Q: How does an antibody grip a surface where acidic side chains sit beside an exposed tryptophan and a hydrophobic patch? That is the problem at this site on Geodia cydonium thioredoxin.

Target: MVNFLKTKADFDQALKDAGDKLVVIDFTASWCGPCQRIAPKYVEMAKEFPDVIFYKVDVDENDETAEAEKIQAMPTFKFYKSGKALSDYVQGANEAGLREKIKKNK

Starting Fv: VH: QVQLQESGAGLVKPSETLSLTCGVAGGSIIIRIWSWIRQPPGKGLEWIGEIITGETTNYNPSLKSRVTISVDTSKSQFSLKLSSVTAADTAVYYCARALVTEGGLKVLQYWGQGTLVTVSS VL: DIQMTQSPSILSASVGDRVTITCRASQSIKYGVAWYQQKPGKAPTLVIYDNNKLQSGVPSRFSGTESGTEFTLTISSLQPDDFATYYCQQSDPTSYTFGQGTKLEIK

Predicted structure:
């Protein structure tokens, strides 16, 4: 099970707590069909990469974080290390691309 | 905080097309659900339709053949066109931002102030 | 298409009263209901969502219940600011449908 970061403060704290580990964040919504289709695979990846930290942000519940992170498409997967966003990201329900980016950046 | 403002002609002739624009400030227009609702004077609320930016539209079945909702992301605006209007289309028109609750319910959290459109010769 | 029937259409009450507005769905609905308050000349504002959850900034005297296809909005001690028209709303599966409204008037 992958936890939602419900507030901007929770998001900031989660990045801080992760140290130098890779953090993957799935920016999602319950009304987004592609988001829901990839969700089971995201849970599988969380088990597959136990050294990587996985979270979700619901763009309706955590509006502030979605705006601050400049999310432009759904789903969007962003990668973070040491509190900073990496230049790599994945847009759309691209399971293979997501796995490749996780392996690359972990 | 997102702020919504309707604009467009307040008087439309019968058989013509009602055209309104909603300006969106203080928040992103993308990755959101944008909705139009109307209220005839002294009557209840009627949902017209919604657009999910970058995805789909959903329209009230009773209006579907006459409704087009679109987004212009470069102007941070979304729009309503309602064709072939009659006096029955006279109403206050609201734009709104919807969200989906934890329970799966779509709700209209942020509303514009509304604009009266009168259909008259 | 799911119909939402509100009762009563008009409710006369005094400050301090406990009032209940009822909304009935024509069939079972998947997602529950929202309640909106609308004052003359203003846009509606969300009061309750998911049957019984209070929107941020809404006073705790507002509450909601669900039983089967019957949904209620209750104001436990009516205040002057509460005189308005109230609408219930559902969204199953994709269309939003509103009740016809209940005008809550000062007695």
């Amino acid at each position: 099970m992958v936890n939602f970061l419900k507030t901007k403060a929770d998001f900031d704290q989660a990045l801080k707590d992760a140290g130098d580990k890779l953090v993957v964040i799935d920016f999602t919504a319950s009304w987004c069909g592609p988001c829901q289709r990839i969700a089971p695979k995201y849970v599988e990846m969380a088990k597959e990469f136990p050294d990587v930290i996985f979270y979700k942000v619901d763009v309706d519940e955590n509006d502030e974080t979605a705006e601050a992170e400049k999310i432009q498409a759904m789903p969007t997967f962003k990668f973070y290390k040491s509190g900073k966003a990496l230049s790599d990201y994945v847009q759309g329900a691209n399971e293979a691309g997501l796995r490749e980016k996780i392996k690359k950046n972990k | 905080q997102v702020q919504l403002q309707e604009s467009g002609a307040g008087l439309v002739k019968p058989s013509e097309t009602l055209s309104l624009t909603c300006g969106v400030a203080g928040g992103s227009i993308i990755i959101r659900i944008w909705s139009w609702i109307r209220q005839p004077p002294g009557k209840g609320l009627e949902w017209i339709g919604e657009i999910i930016t970058g995805e789909t539209t959903n329209y009230n079945p009773s209006l579907k053949s006459r409704v087009t909702i679109s987004v212009d992301t470069s102007k941070s605006q979304f729009s309503l066109k309602l064709s072939s209007v009659t006096a029955a289309d006279t109403a206050v028109y609201y734009c709104a931002r919807a969200l989906v609750t934890e329970g799966g319910l779509k709700v209209l959290q942020y509303w514009g102030q509304g604009t009266l459109v009168t259909v008259s010769s | 298409d799911i119909q939402m029937t509100q009762s009563p259409s008009i409710l006369s009450a005094s400050v301090g009263d406990r009032v209940t507005i009822t909304c009935r769905a024509s069939q079972s609905i998947k997602y529950g209901v929202a309640w909106y308050q609308q004052k003359p000349g203003k846009a509606p504002t969300l009061v309750i969502y998911d049957n019984n959850k209070l929107q941020s900034g809404v006073p705790s005297r507002f509450s909601g219940t669900e039983s089967g296809t019957e949904f209620t909005l209750t104001i436990s001690s009516l205040q002057p600011d509460d005189f308005a028209t109230y609408y219930c709303q559902q969204s199953d599966p994709t269309s939003y449908t509103f009740g016809q409204g209940t005008k809550l008037e000062i007695k």

A: It needs to cover the greasy parts while giving the carboxylates polar partners. All structures and binding effects here are model predictions, with no assay behind them. Binder residues are marked HC or LC for heavy or light chain, and numbering is sequential along each chain.

Q: The first round is HC I31->V/V100->K. HC I31 nestles against target V59, I71, Q72, A73 and M74; HC V100 touches target W31, and its backbone hydrogen-bonds to D60. Should we expect the binder to improve?

A: No, expect a decline. Neither new residue can be placed reliably, so contacts cannot explain it.

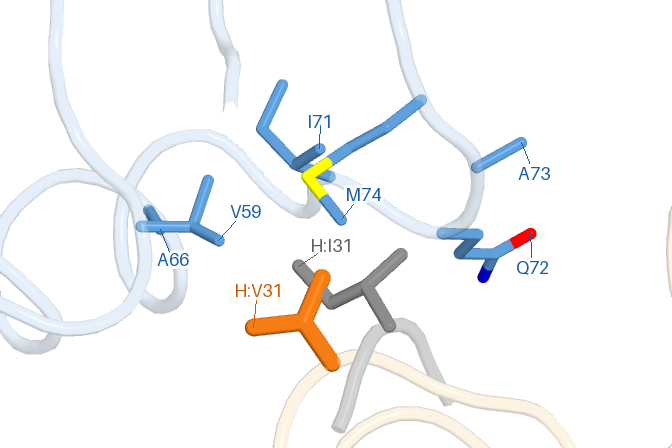
HC I31->V near target V59, I71 and M74, with the old side chain gray, the new one orange and target residues blue. Here and below, any dashes link polar atoms that lie close in one sampled model; the description keeps to bonds found in a majority of the models.

Q: HC I31->Y/L99->W changes that same isoleucine and a leucine resting on target D60. What is it likely to do to binding?

A: Likely diminish it. The geometry is uncertain; crowding by either larger side chain is one possibility.

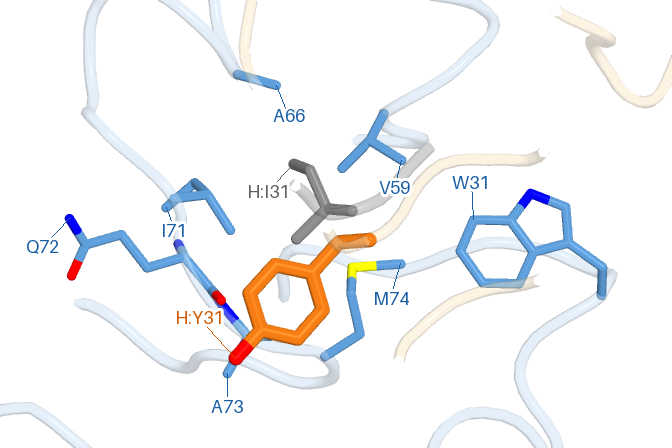
HC I31->Y laid onto the earlier pose, near target V59, I71 and M74.

Q: HC G27->Y/V100->I replaces a glycine grazing target E67 and the valine on target W31. What is the predicted outcome?

A: A reduction in binding, with no dependable structure to say why. The start remains the best design so far.

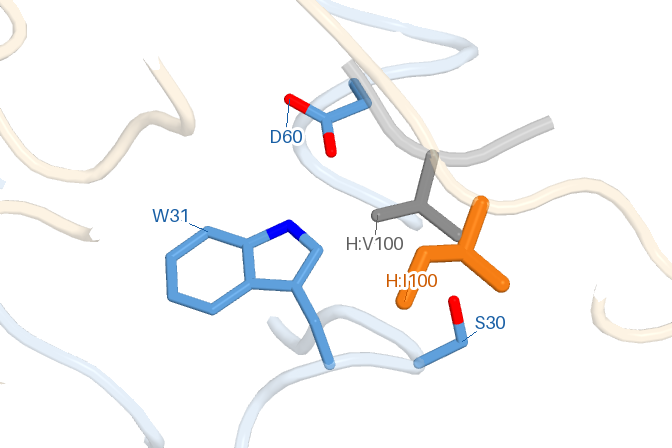
HC V100->I beside target S30, W31 and D60.

Q: HC L99->R changes only the leucine against target D60. Might this variant bind more poorly?

A: No; it is predicted to bind far better, and becomes the best design so far. The arginine also lies against target D60. No salt bridge is modelled, but its positive charge probably suits these acidic surroundings.

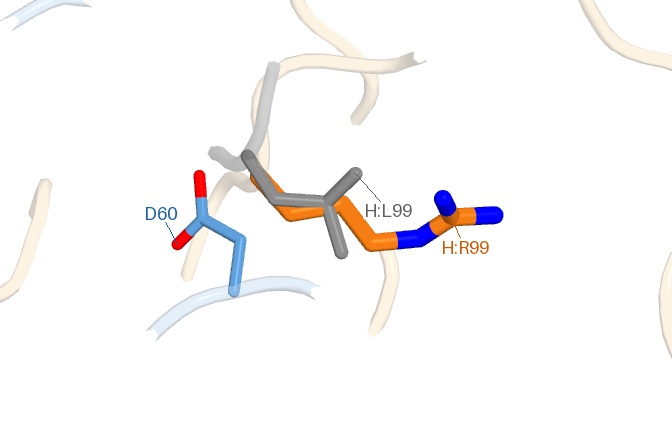
HC L99->R beside target D60.

Q: HC R32 forms salt bridges with target D60, D63 and E67 and hydrogen-bonds to the V59 backbone. True or false: HC R32->Y makes a weaker binder.

A: False; predicted binding barely shifts, and the swap is not kept. Tyrosine lies against target V59, D63 and E67 and hydrogen-bonds to E67, while HC R97 gains packing with target D63. These gains may offset the lost bridges.

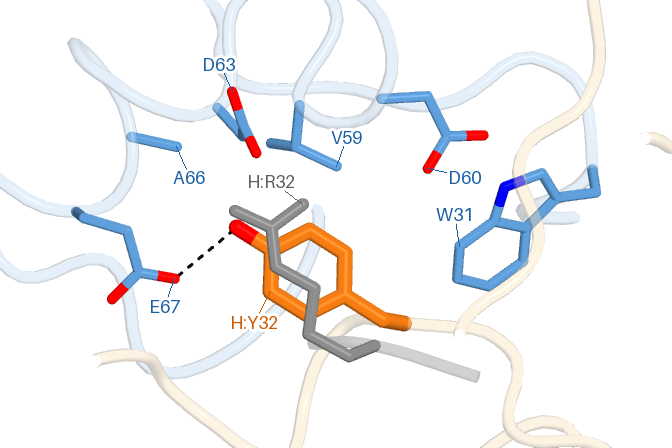
HC R32->Y among target V59, D60, D63 and E67.

Q: Should HC R32->F, replacing that same salt-bridging arginine, bind worse than the best design so far?

A: Yes, worse binding is expected. Phenylalanine touches the same three target residues as tyrosine but cannot hydrogen-bond to E67. Among these acids, a ring seems to need a polar group.

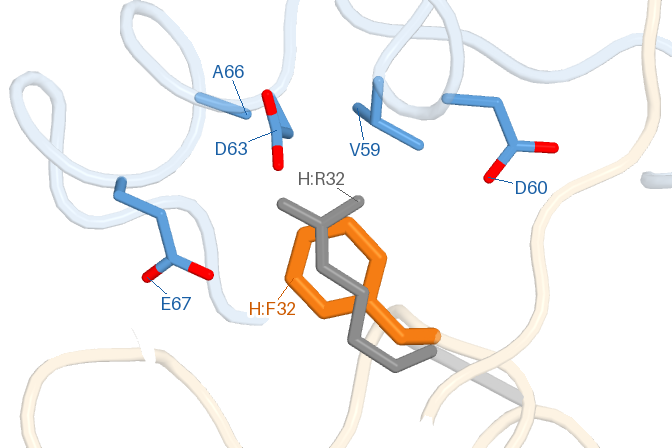
HC R32->F among target V59, D63 and E67.

Q: HC S28->T/R32->F pairs that swap with one at a serine whose backbone hydrogen-bonds to target E67. Should we expect improvement?

A: No, expect a decline. Threonine keeps the backbone bond and adds another hydrogen bond to target E67, while phenylalanine sits as before. The extra bond apparently cannot make up for losing the arginine.

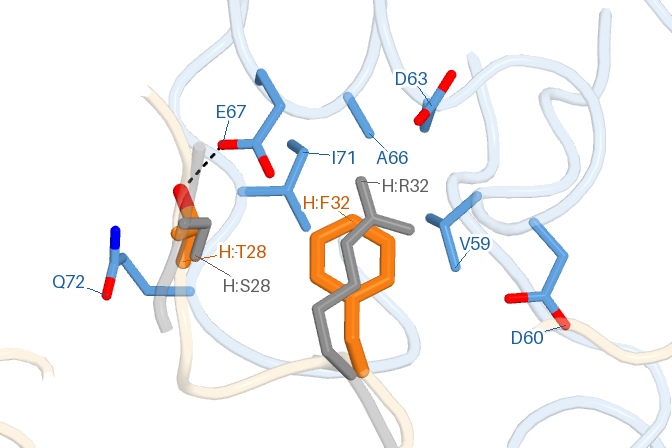
HC S28->T/R32->F near target V59, D63, E67 and Q72.

Q: HC I33 and HC I52 both lean on target W31. What is HC I33->Y/I52->W likely to do to binding?

A: Likely diminish it greatly. No reliable arrangement emerges. There may be too little room beside the target's tryptophan, though neither swap can be blamed separately.

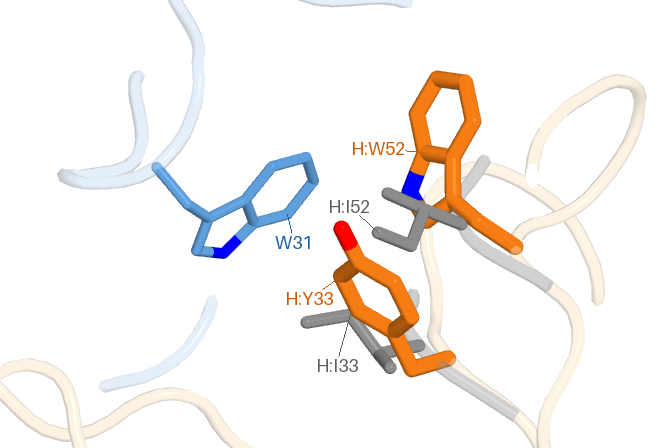
HC I33->Y/I52->W around target W31.

Q: HC I31->F/R32->E alters the isoleucine in the hydrophobic patch and the arginine bridging three target acids. What is the binding outcome?

A: A large predicted reduction. Where the new residues sit is unresolved, but a bulky ring and a negative charge facing acids are both plausible liabilities.

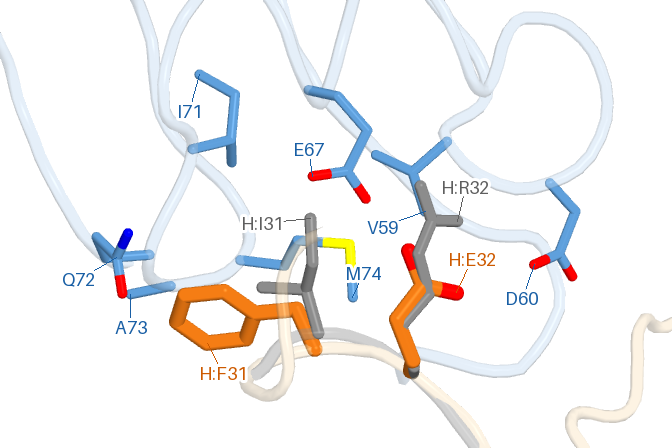
HC I31->F/R32->E laid onto the earlier pose, near target V59, D60, E67 and M74.

Q: HC I30 rests against target Q72. Might HC I30->N be expected to bind more poorly?

A: No; it is predicted to bind better, and is carried forward alongside HC R99. Asparagine keeps the contact and adds a hydrogen bond to target Q72, and HC S28 gains one to Q72 too. Polar partners probably suit that glutamine better than hydrocarbon alone.

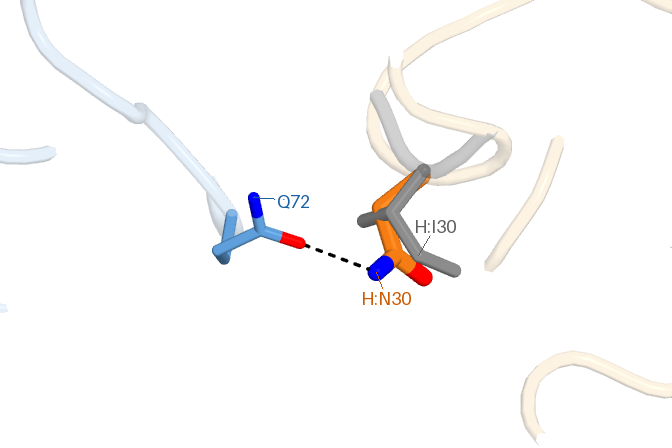
HC I30->N beside target Q72.

Q: HC R97 forms a salt bridge with target D63. True or false: HC R97->N weakens binding.

A: True, predicted binding becomes far weaker. Asparagine makes no lasting target contact. HC R32 also loses its bridge to target D63, and HC N30 its packing against target Q72, suggesting that HC R97 helps steady the neighbouring loop.

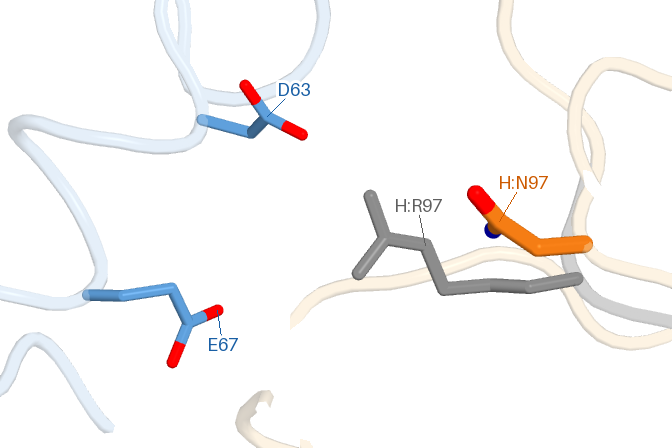
HC R97->N near target D63 and E67.

Q: HC I31 spans target V59 and I71 through M74. Should a swap as mild as HC I31->L bind worse than the best design so far?

A: Yes, far worse in the prediction. Leucine retains target I71 through M74 but misses V59. HC S28 loses its hydrogen bond to target Q72, and HC N30 its packing there. The two isomers are equally large, so branching probably determines the fit.

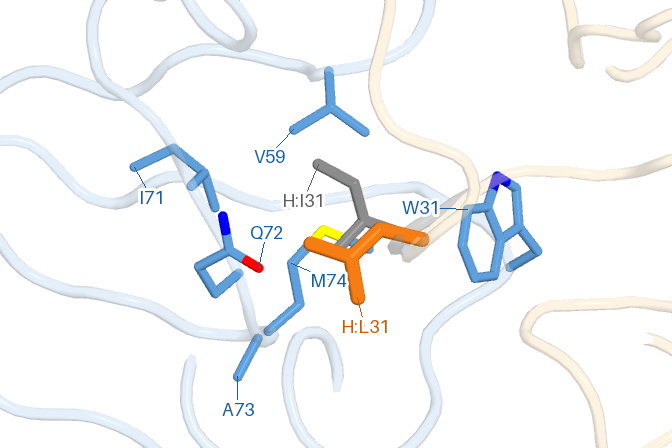
HC I31->L among target V59, I71, Q72, A73 and M74.

Q: HC R32->Y/T53->G replaces the acid-bridging arginine and a threonine with no persistent target contact. Should we expect improvement this round?

A: Yes, improvement is expected, and both swaps are kept. Tyrosine again meets target V59, D63 and E67, hydrogen-bonding to E67, and glycine just brushes target W31. HC R97 gains packing with target D63, while HC N30 loses its bond and packing with target Q72. Tyrosine alone is neutral in an earlier background, so glycine may help the loops settle, but its effect is not isolated.

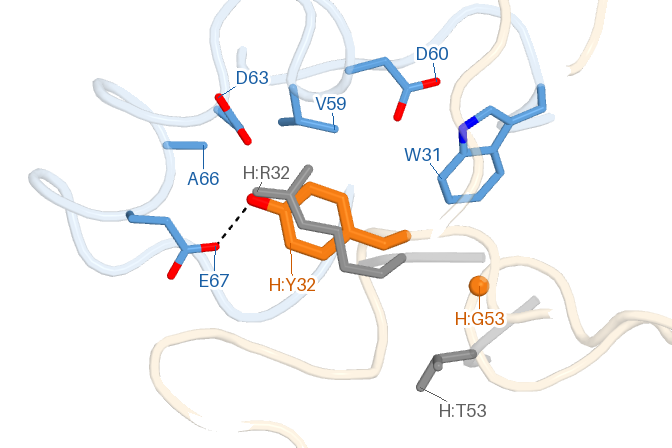
HC R32->Y/T53->G near target W31, V59, D63 and E67.

Q: HC N30 now only grazes target W31 and Q72, and HC G53 skims that same W31. What is HC N30->E/G53->W likely to do to binding?

A: Likely diminish it sharply. Glutamate rests on target Q72, tryptophan finds no stable target contact, and HC Y32 gains a hydrogen bond to the target V59 backbone. These contacts do not explain the drop; added negative charge or lost glycine flexibility might.

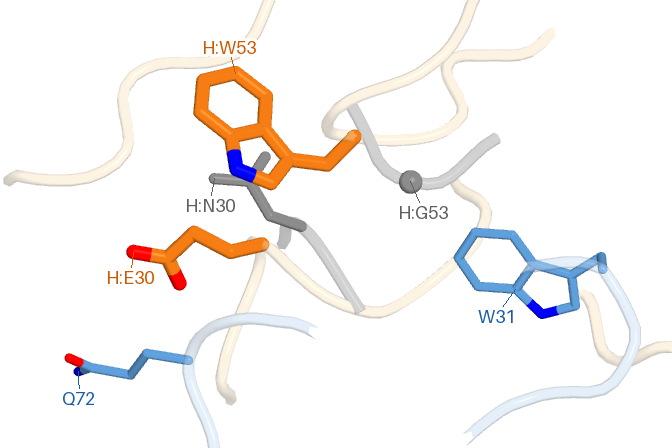
HC N30->E/G53->W near target W31 and Q72.

Q: HC I31 still covers target V59 and I71 through M74. Might HC I31->Y on its own bind more poorly?

A: Yes, much poorer binding is expected. The tyrosine has no trustworthy placement. Together with the leucine result, this suggests a patch that favors isoleucine's shape.

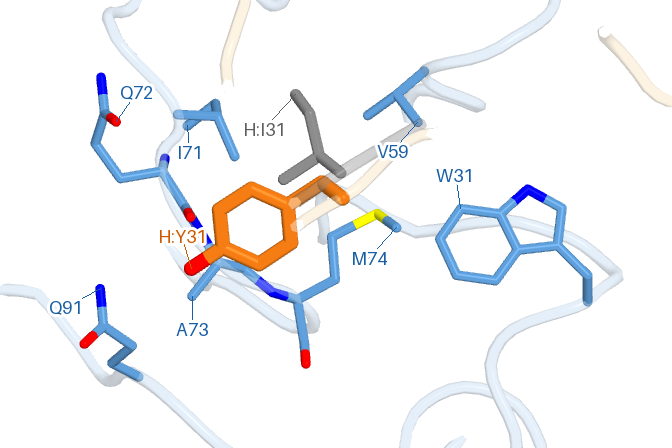
HC I31->Y laid onto the earlier pose, near target V59, I71 and M74.

Q: Which design is best overall?

A: The one carrying HC I30->N/R32->Y/T53->G/L99->R. It is predicted to bind far better than the start, with a confidently modelled interface.

Final Fv: VH: QVQLQESGAGLVKPSETLSLTCGVAGGSINIYIWSWIRQPPGKGLEWIGEIIGGETTNYNPSLKSRVTISVDTSKSQFSLKLSSVTAADTAVYYCARARVTEGGLKVLQYWGQGTLVTVSS VL: DIQMTQSPSILSASVGDRVTITCRASQSIKYGVAWYQQKPGKAPTLVIYDNNKLQSGVPSRFSGTESGTEFTLTISSLQPDDFATYYCQQSDPTSYTFGQGTKLEIK

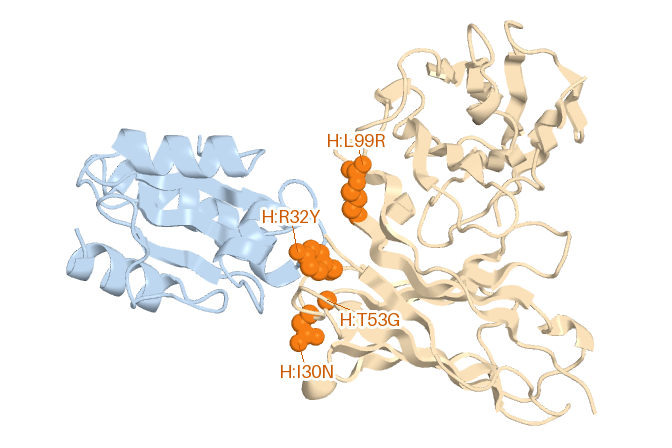
The final complex, with the target pale blue, the binder pale orange and side chains that differ from the start as orange spheres.

Q: What does this target want from a binder?

A: The predictions favor an interface carried by HC loops, with branched aliphatic side chains on the hydrophobic parts: HC I31 against target V59 and I71 through M74, and HC I33, I52 and V100 around target W31.

For the acids, they favor HC R97 at target D63 and HC R99 at target D60. HC position 32 does better with a hydrogen-bond donor, tyrosine or arginine, than with phenylalanine. HC S28 supplies a polar partner for target Q72. HC N30 and G53 belong to the favored combination, though they make little direct contact in it.

They argue against reshaping HC I31 or trading HC R97 for a short, neutral residue. Less certainly, since those swaps come in pairs, they also disfavor large rings around target W31 and acids at HC positions 30 and 32.